The target was a DUF2147 domain-containing protein from Cytophagales.

Target sequence: MSMNPRAKHITEGSWYPGRTTSKVTIAPCGNKFCGTITWIKDPSKAIKNGEVGAVIFKDFTVTDQHTLEGGKIYDPRNDKWYSGRLKVGSDGRLEVRGWVGMPTFGKSMHWTRAN

Starting minibinder: NNDDTFEGFFKNLLKAAMQVLAKMMSDPKQRAFIKRIVSPQLFKDVEDLAEKAKNGIYTKEALDKFFEVYKELEKAIKAAEAAAKAANQ

Co-folded model of the target and the binder:
Amino acid sequence: MSMNPRAKHITEGSWYPGRTTSKVTIAPCGNKFCGTITWIKDPSKAIKNGEVGAVIFKDFTVTDQHTLEGGKIYDPRNDKWYSGRLKVGSDGRLEVRGWVGMPTFGKSMHWTRAN
Amino acid sequence: NNDDTFEGFFKNLLKAAMQVLAKMMSDPKQRAFIKRIVSPQLFKDVEDLAEKAKNGIYTKEALDKFFEVYKELEKAIKAAEAAAKAANQ
Repeated sequence: MSMNPRAKHITEGSWYPGRTTSKVTIAPCGNKFCGTITWIKDPSKAIKNGEVGAVIFKDFTVTDQHTLEGGKIYDPRNDKWYSGRLKVGSDGRLEVRGWVGMPTFGKSMHWTRAN
Repeated sequence: NNDDTFEGFFKNLLKAAMQVLAKMMSDPKQRAFIKRIVSPQLFKDVEDLAEKAKNGIYTKEALDKFFEVYKELEKAIKAAEAAAKAANQ
């Protein structure tokens, strides 16, 4: 019996958080999902805690075909973790939603897939 | 110059949360509840941040203070909920 490759969740892969100057890659980490900075166009401009290898999404779990929830999102400039949700919308962008305390009053930004 | 992919995002997130705090403090019932469950100093910090939000003051200092104050406020709310549950058993 041959093993088929694991089907990837739609959030997996590399994403541009804004301009095309860095990439964040979402992948399994243990039984959960993590996001890691995997590329920076100019590494000399990387900030402390935001270098290649930095984990900026942690503890995410699948809640449906398009959504990871229950995790945290890291702000490397202020060394703070926020509650978060990651969801791929119908336009193919990754919604990165963060909040403190109350989940209904968060803010979202939308990342484009990196190829 | 660094790649600031998150800087504006987290600032806007904290501003929105601070505006929600200001709305809570403008409600007499919510304000009275908060006053009852937090220390006098924490209540003053909450009042000061709510006033800054009303005046559109979102300096880095204010946002950093808000992050710490909101964590302490959340702890107080959870403790009050736990105490109310224990009293009903």

All structures and binding outcomes here were predicted by computation; none was measured.

## Trial 1: Positions 3 and 13

Asp3Ser + Leu13Ile ranked higher than the starting design and became the incumbent. In the binder's N-terminal loop, Asp3 had only grazed the target, whereas Ser3 lay against target Ile47 and hydrogen-bonded to target Arg77. In helix 1, Ile13 kept leucine's contacts with target Tyr82, Gly98, Trp99 and Lys107. Either replacement could have supplied the gain.

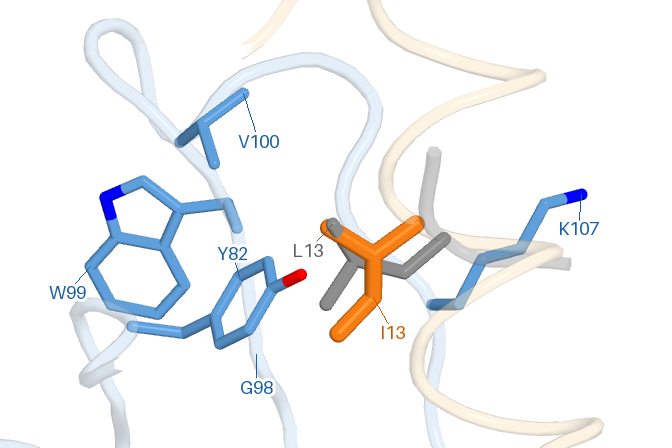
Leu13Ile, with the old side chain in gray, the new in orange, and target Tyr82, Gly98, Trp99 and Lys107 in blue. Here and below, any dashes link polar atoms that lie close in one sampled model; some don't hold up in repeat predictions, and the text doesn't count them.

## Trial 2: Position 67

Phe67Met scored below the incumbent. From the binder's helix 4, Phe67 had covered target Lys80, Tyr82 and Val100; methionine lost Val100. A broad, rigid ring probably spanned this patch better than a flexible chain.

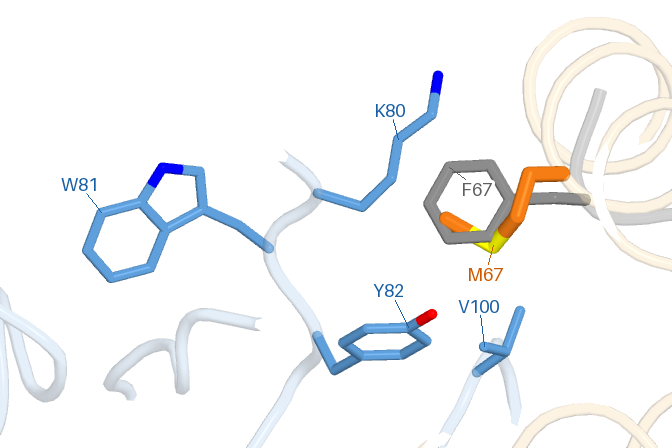
Phe67Met beside target Lys80, Tyr82 and Val100.

## Trial 3: Positions 9 and 10

Phe9Leu + Phe10Tyr ranked far lower. In helix 1, Phe9 had rested on target Lys107, Ser108 and Met109, and Phe10 on target Ile73, Tyr74, Asp75 and Tyr82. The variant could not be placed reliably. Leucine may have left a gap, or tyrosine's hydroxyl may have been hard to bury.

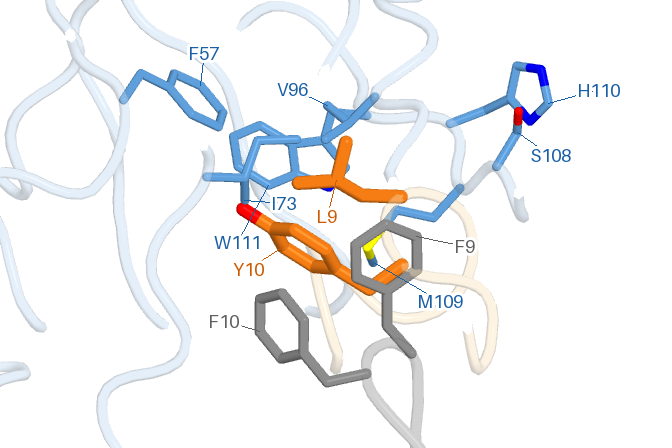
Phe9Leu + Phe10Tyr near target Ile73, Val96, Met109 and Trp111.

## Trial 4: Positions 1 and 7

With Asn1His + Glu7Met, the modelled interaction got weaker. Binder residue 1 stayed at the margin, brushing target Lys45 instead of Thr21. Glu7, in the same loop, had formed a salt bridge with target Arg77, while uncharged methionine found no lasting partner. Losing the charge may have mattered, though it was not tested alone.

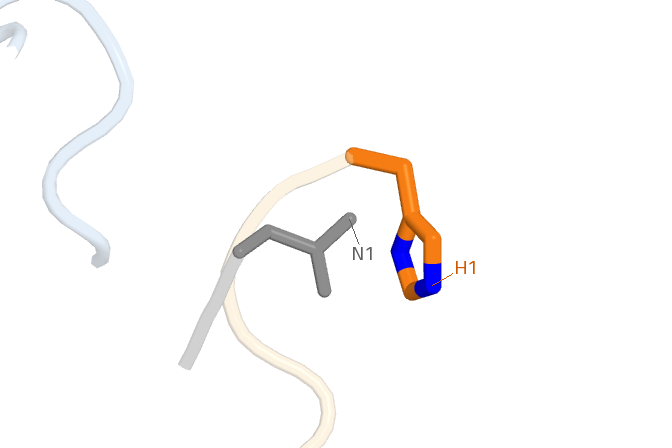
Asn1His, with no target residue near enough to draw.

## Trial 5: Position 6

Phe6Val was expected to reduce affinity. The binder's loop residue Phe6 had nestled against target Ile56 and Trp111; valine met target Met109 instead, and the binder shifted. Valine was probably too short to fill the same hydrophobic space.

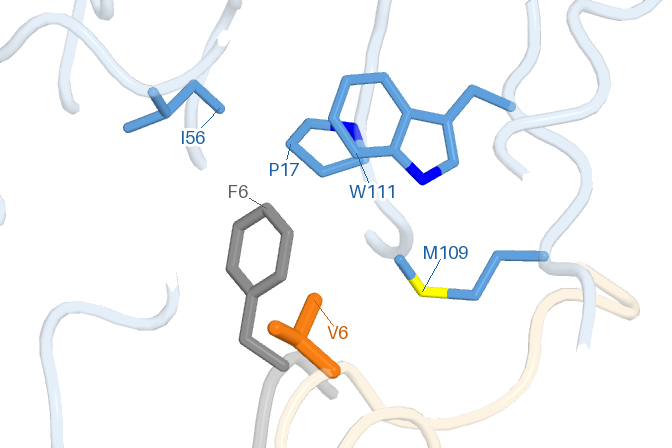
Phe6Val among target Pro17, Ile56, Met109 and Trp111.

## Trial 6: Positions 2 and 7

Asn2Ser + Glu7Asp scored about level with the incumbent and was not kept. Binder residue 2 remained peripheral. The shorter Asp7 retained the charge but lost the salt bridge to target Arg77. New packing may have compensated: binder Thr5 reached target Trp111, and binder Phe6 reached target Ile73 and Pro76.

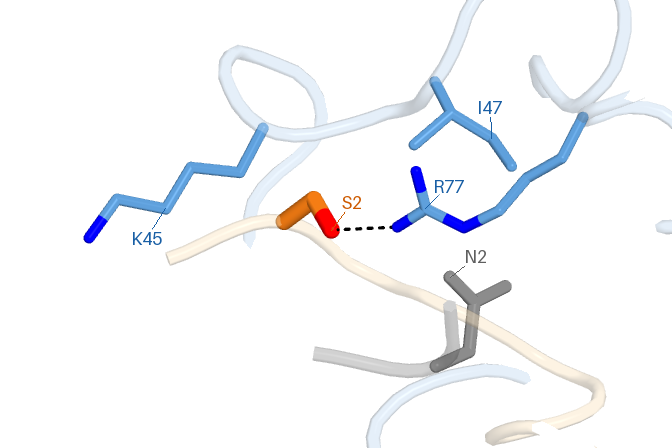
Asn2Ser near target Lys45, Ile47 and Arg77.

## Trial 7: Positions 6 and 13

Phe6Glu + Ile13Val ranked lower. Like valine before it, Glu6 traded target Ile56 and Trp111 for Met109, while Val13 kept all of isoleucine's partners. This suggested that losing the ring was again costly, although the smaller residue 13 could have contributed.

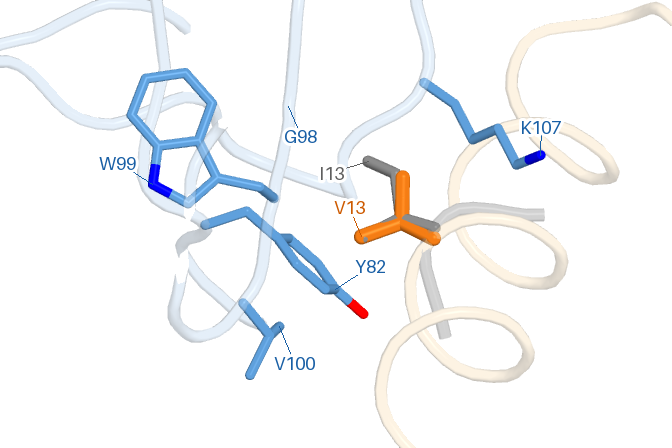
Ile13Val against target Tyr82, Gly98, Trp99 and Lys107.

## Trial 8: Positions 1 and 13

Asn1Ser + Ile13Phe scored far below the incumbent, and no dependable bound arrangement emerged. Binder Asn1 had hardly touched the target, but Ile13 had sat against target Tyr82, Gly98, Trp99 and Lys107. Crowding by the larger ring therefore seemed the likelier cause.

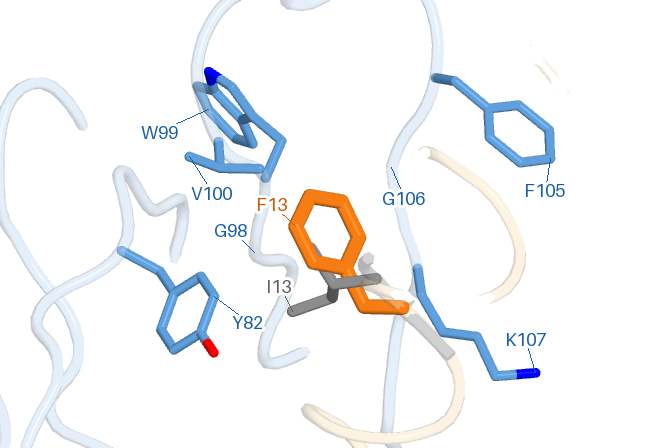
Ile13Phe with target Tyr82, Gly98, Phe105 and Lys107.

## Trial 9: Positions 1 and 14

The modelled interaction got much weaker with Asn1Asp + Leu14Val. Asp1 made no persistent contact. In helix 1, Leu14 had reached target Tyr82 and Val100, but the shorter valine reached only Tyr82. Binder Lys60 also lost its hydrogen bond to target Asn78. These modest changes did not readily explain so large a drop.

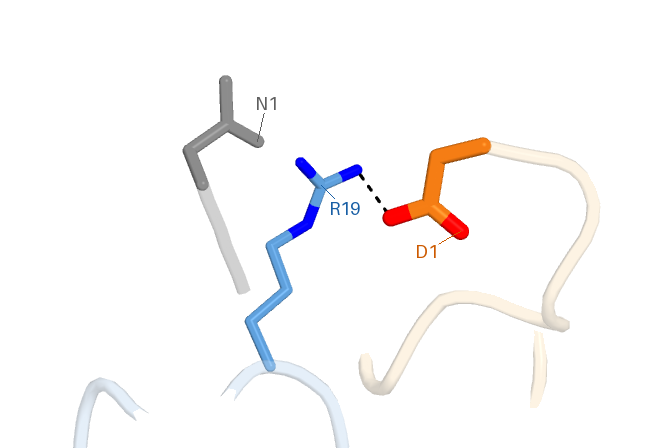
Asn1Asp near target Arg19.

## Trial 10: Positions 2 and 10

Asn2Thr + Phe10Arg was expected to reduce affinity sharply, and the binder's placement became uncertain. Asn2 had only skimmed the surface, whereas Phe10 had lain across target Ile73, Tyr74, Asp75 and Tyr82. As with tyrosine, a more polar side chain probably suited this site poorly, despite the target's nearby aspartate.

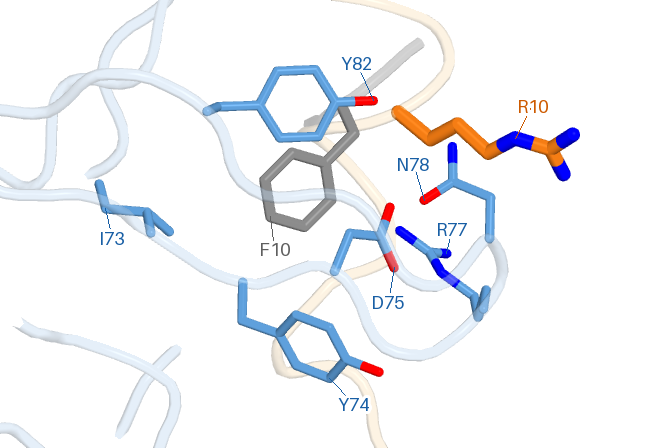
Phe10Arg beside target Ile73, Tyr74, Asp75 and Tyr82.

## Trial 11: Positions 9, 12 and 13

Phe9Ile + Asn12Trp + Ile13Gln ranked far lower, yielding no trustworthy complex. All three original residues in helix 1 had leaned on target Lys107. Removing a ring at 9, adding bulk at 12 or putting an amide into the packed site at 13 could each have spoiled the fit.

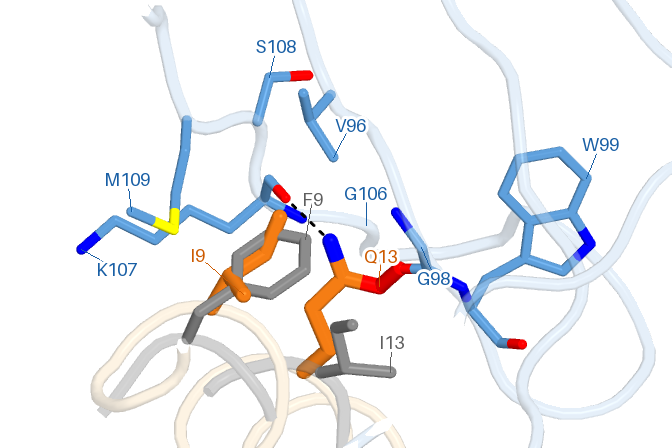
Phe9Ile + Ile13Gln near target Val96, Gly98, Lys107 and Met109.

## Trial 12: Positions 17 and 74

Ala17Ser + Glu74Ser scored above the incumbent and replaced it. In helix 4, Ser74 settled against target Gly101, which glutamate had only brushed; perhaps the smaller side chain let this target loop approach. Ser17, in helix 1, added a light touch on target Phe105 to that on Val100. Farther away, binder Asp4 gained packing with target Ile47 and Arg77 and a salt bridge to the latter, so the source of the gain was ambiguous.

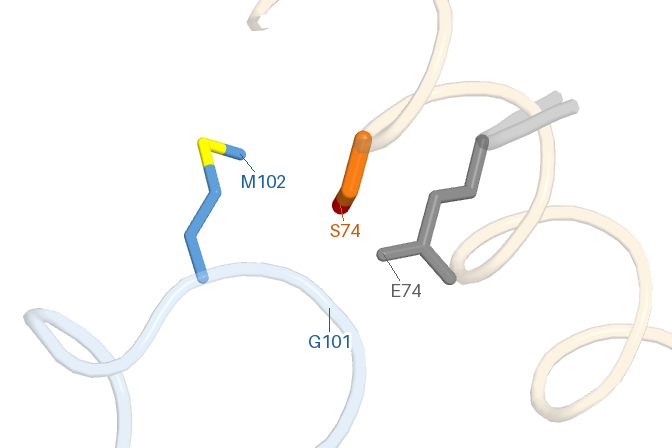
Glu74Ser beside target Gly101 and Met102.

## Trial 13: Positions 5, 70 and 71

Thr5Phe + Tyr70Ala + Lys71Glu was expected to enhance affinity, and all three were carried forward. In the binder's loop, Phe5 kept threonine's contacts with target Pro17 and Trp111 and added Val24, Ile37 and Ile56, a hydrophobic group well suited to a ring. In helix 4, residues 70 and 71 both stayed on target Val100, and Ala70 exchanged target Met102 for Phe105.

Elsewhere, binder Ser3 gained hydrogen bonds to the target backbone, while binder Ile13, Leu14 and Lys60 shed contacts. Burial of Phe5 was a plausible explanation, but this trial did not isolate it.

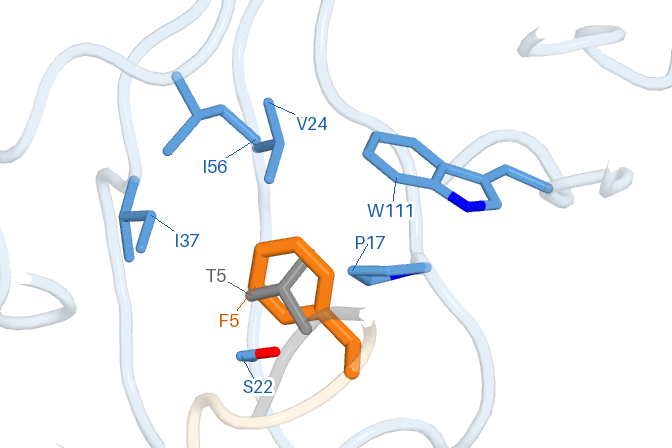
Thr5Phe among target Pro17, Val24, Ile37, Ile56 and Trp111.

## Trial 14: Positions 60 and 67

Lys60Glu + Phe67Val scored far below the incumbent. In helix 4, Glu60 lost lysine's faint contact with target Asn78, and Val67 held target Val100 but released Lys80 and Tyr82. The binder shifted, and its Ser3 lost its hydrogen bonds to the target backbone. Together with Phe67Met, this suggested a need for the ring, though the charge reversal may also have hurt.

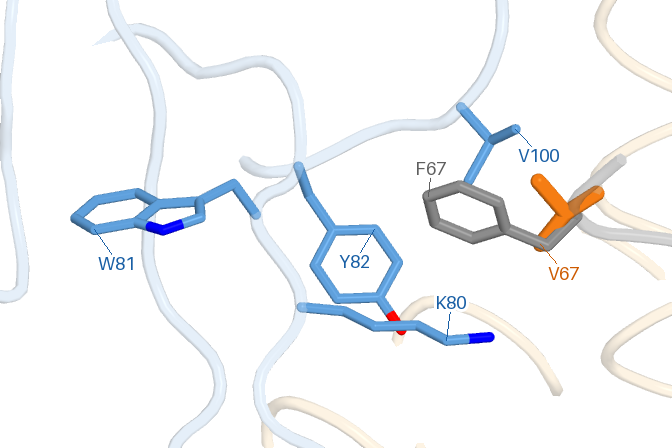
Phe67Val beside target Lys80, Tyr82 and Val100.

## Trial 15: Position 3

With Ser3Asp, the modelled interaction got stronger, and the variant became the incumbent. Ser3 had touched target Ile40 and hydrogen-bonded to the backbone of target Ile47 and Gly50. Asp3 instead lay against target Pro17, Arg19 and Thr21, bonding to the backbone of Arg19 and Ser22 and the side chains of Thr21 and Ser22. A carboxylate can accept several hydrogen bonds, which probably suited this cluster of donors. Binder Asp4 lost its salt bridge to target Arg77, but binder Phe5, Phe6 and Phe9 gained target Met109, Pro76 and Val96, respectively.

This replacement restored the starting residue, so either Ile13 had driven the first trial's gain or the preference at position 3 depended on its surroundings.

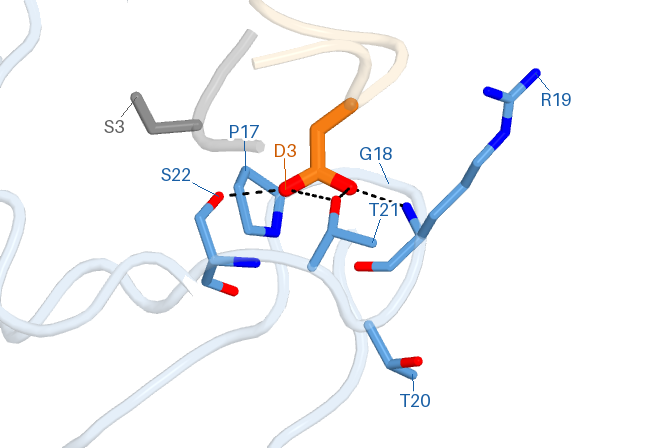
Ser3Asp with target Pro17, Arg19, Thr21 and Ser22.

## Trial 16: Positions 1, 5 and 70

Asn1Leu + Phe5Met + Ala70His ranked lower. Binder Asn1 had by now acquired hydrogen bonds to target Ser22 and Lys45, which leucine lost. Met5 kept target Pro17 but exchanged Ile56, Ile73, Met109 and Trp111 for Val24 and Ile37. His70 kept target Val100 and lost Phe105. Any of these losses could have contributed.

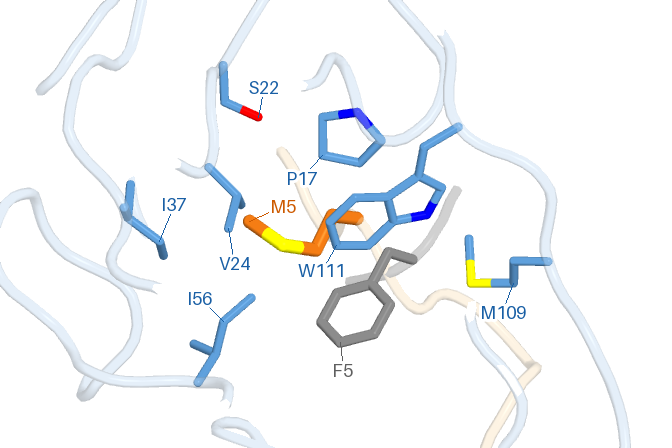
Phe5Met among target Pro17, Val24, Ile37, Ile56 and Trp111.

## What the predictions favor

The best design came from trial 15 and ranked far higher than the start, differing from it by Thr5Phe + Leu13Ile + Ala17Ser + Tyr70Ala + Lys71Glu + Glu74Ser.

Final sequence: NNDDFFEGFFKNILKASMQVLAKMMSDPKQRAFIKRIVSPQLFKDVEDLAEKAKNGIYTKEALDKFFEVAEELSKAIKAAEAAAKAANQ

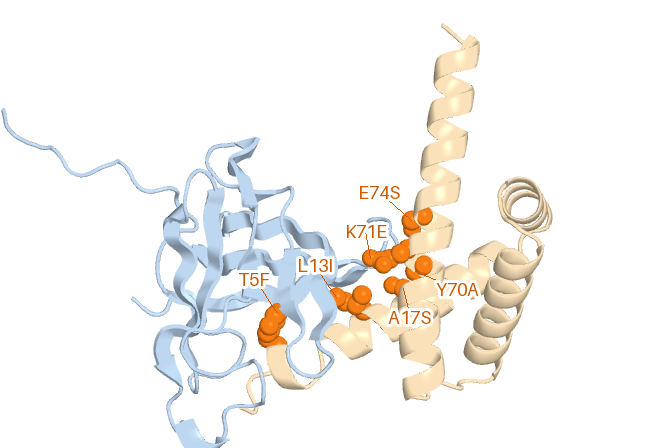
The final complex, with the target pale blue, the binder pale orange and side chains that differ from the start as orange spheres.

The predictions favored an interface built on binder phenylalanines: Phe5 and Phe6 on the hydrophobic surface around target Ile37, Ile56 and Trp111, Phe9 and Phe10 across the target's strands, and Phe67 spanning target Lys80, Tyr82 and Val100. Medium-sized aliphatic residues at binder positions 13 and 14 completed the packing around target Tyr82.

At the edges, they favored binder Asp3 for hydrogen bonding around target Thr21 and Ser22. Small residues at binder positions 17, 70 and 74 appeared to suit the target loop from Gly101 to Phe105, although these were tested only in combinations.

They disfavored removing the rings at binder positions 6 and 67. On the less direct evidence of combined replacements, they also argued against aliphatic residues at 9, polar groups at 10, an aromatic or polar residue at 13, and a shorter side chain at 14.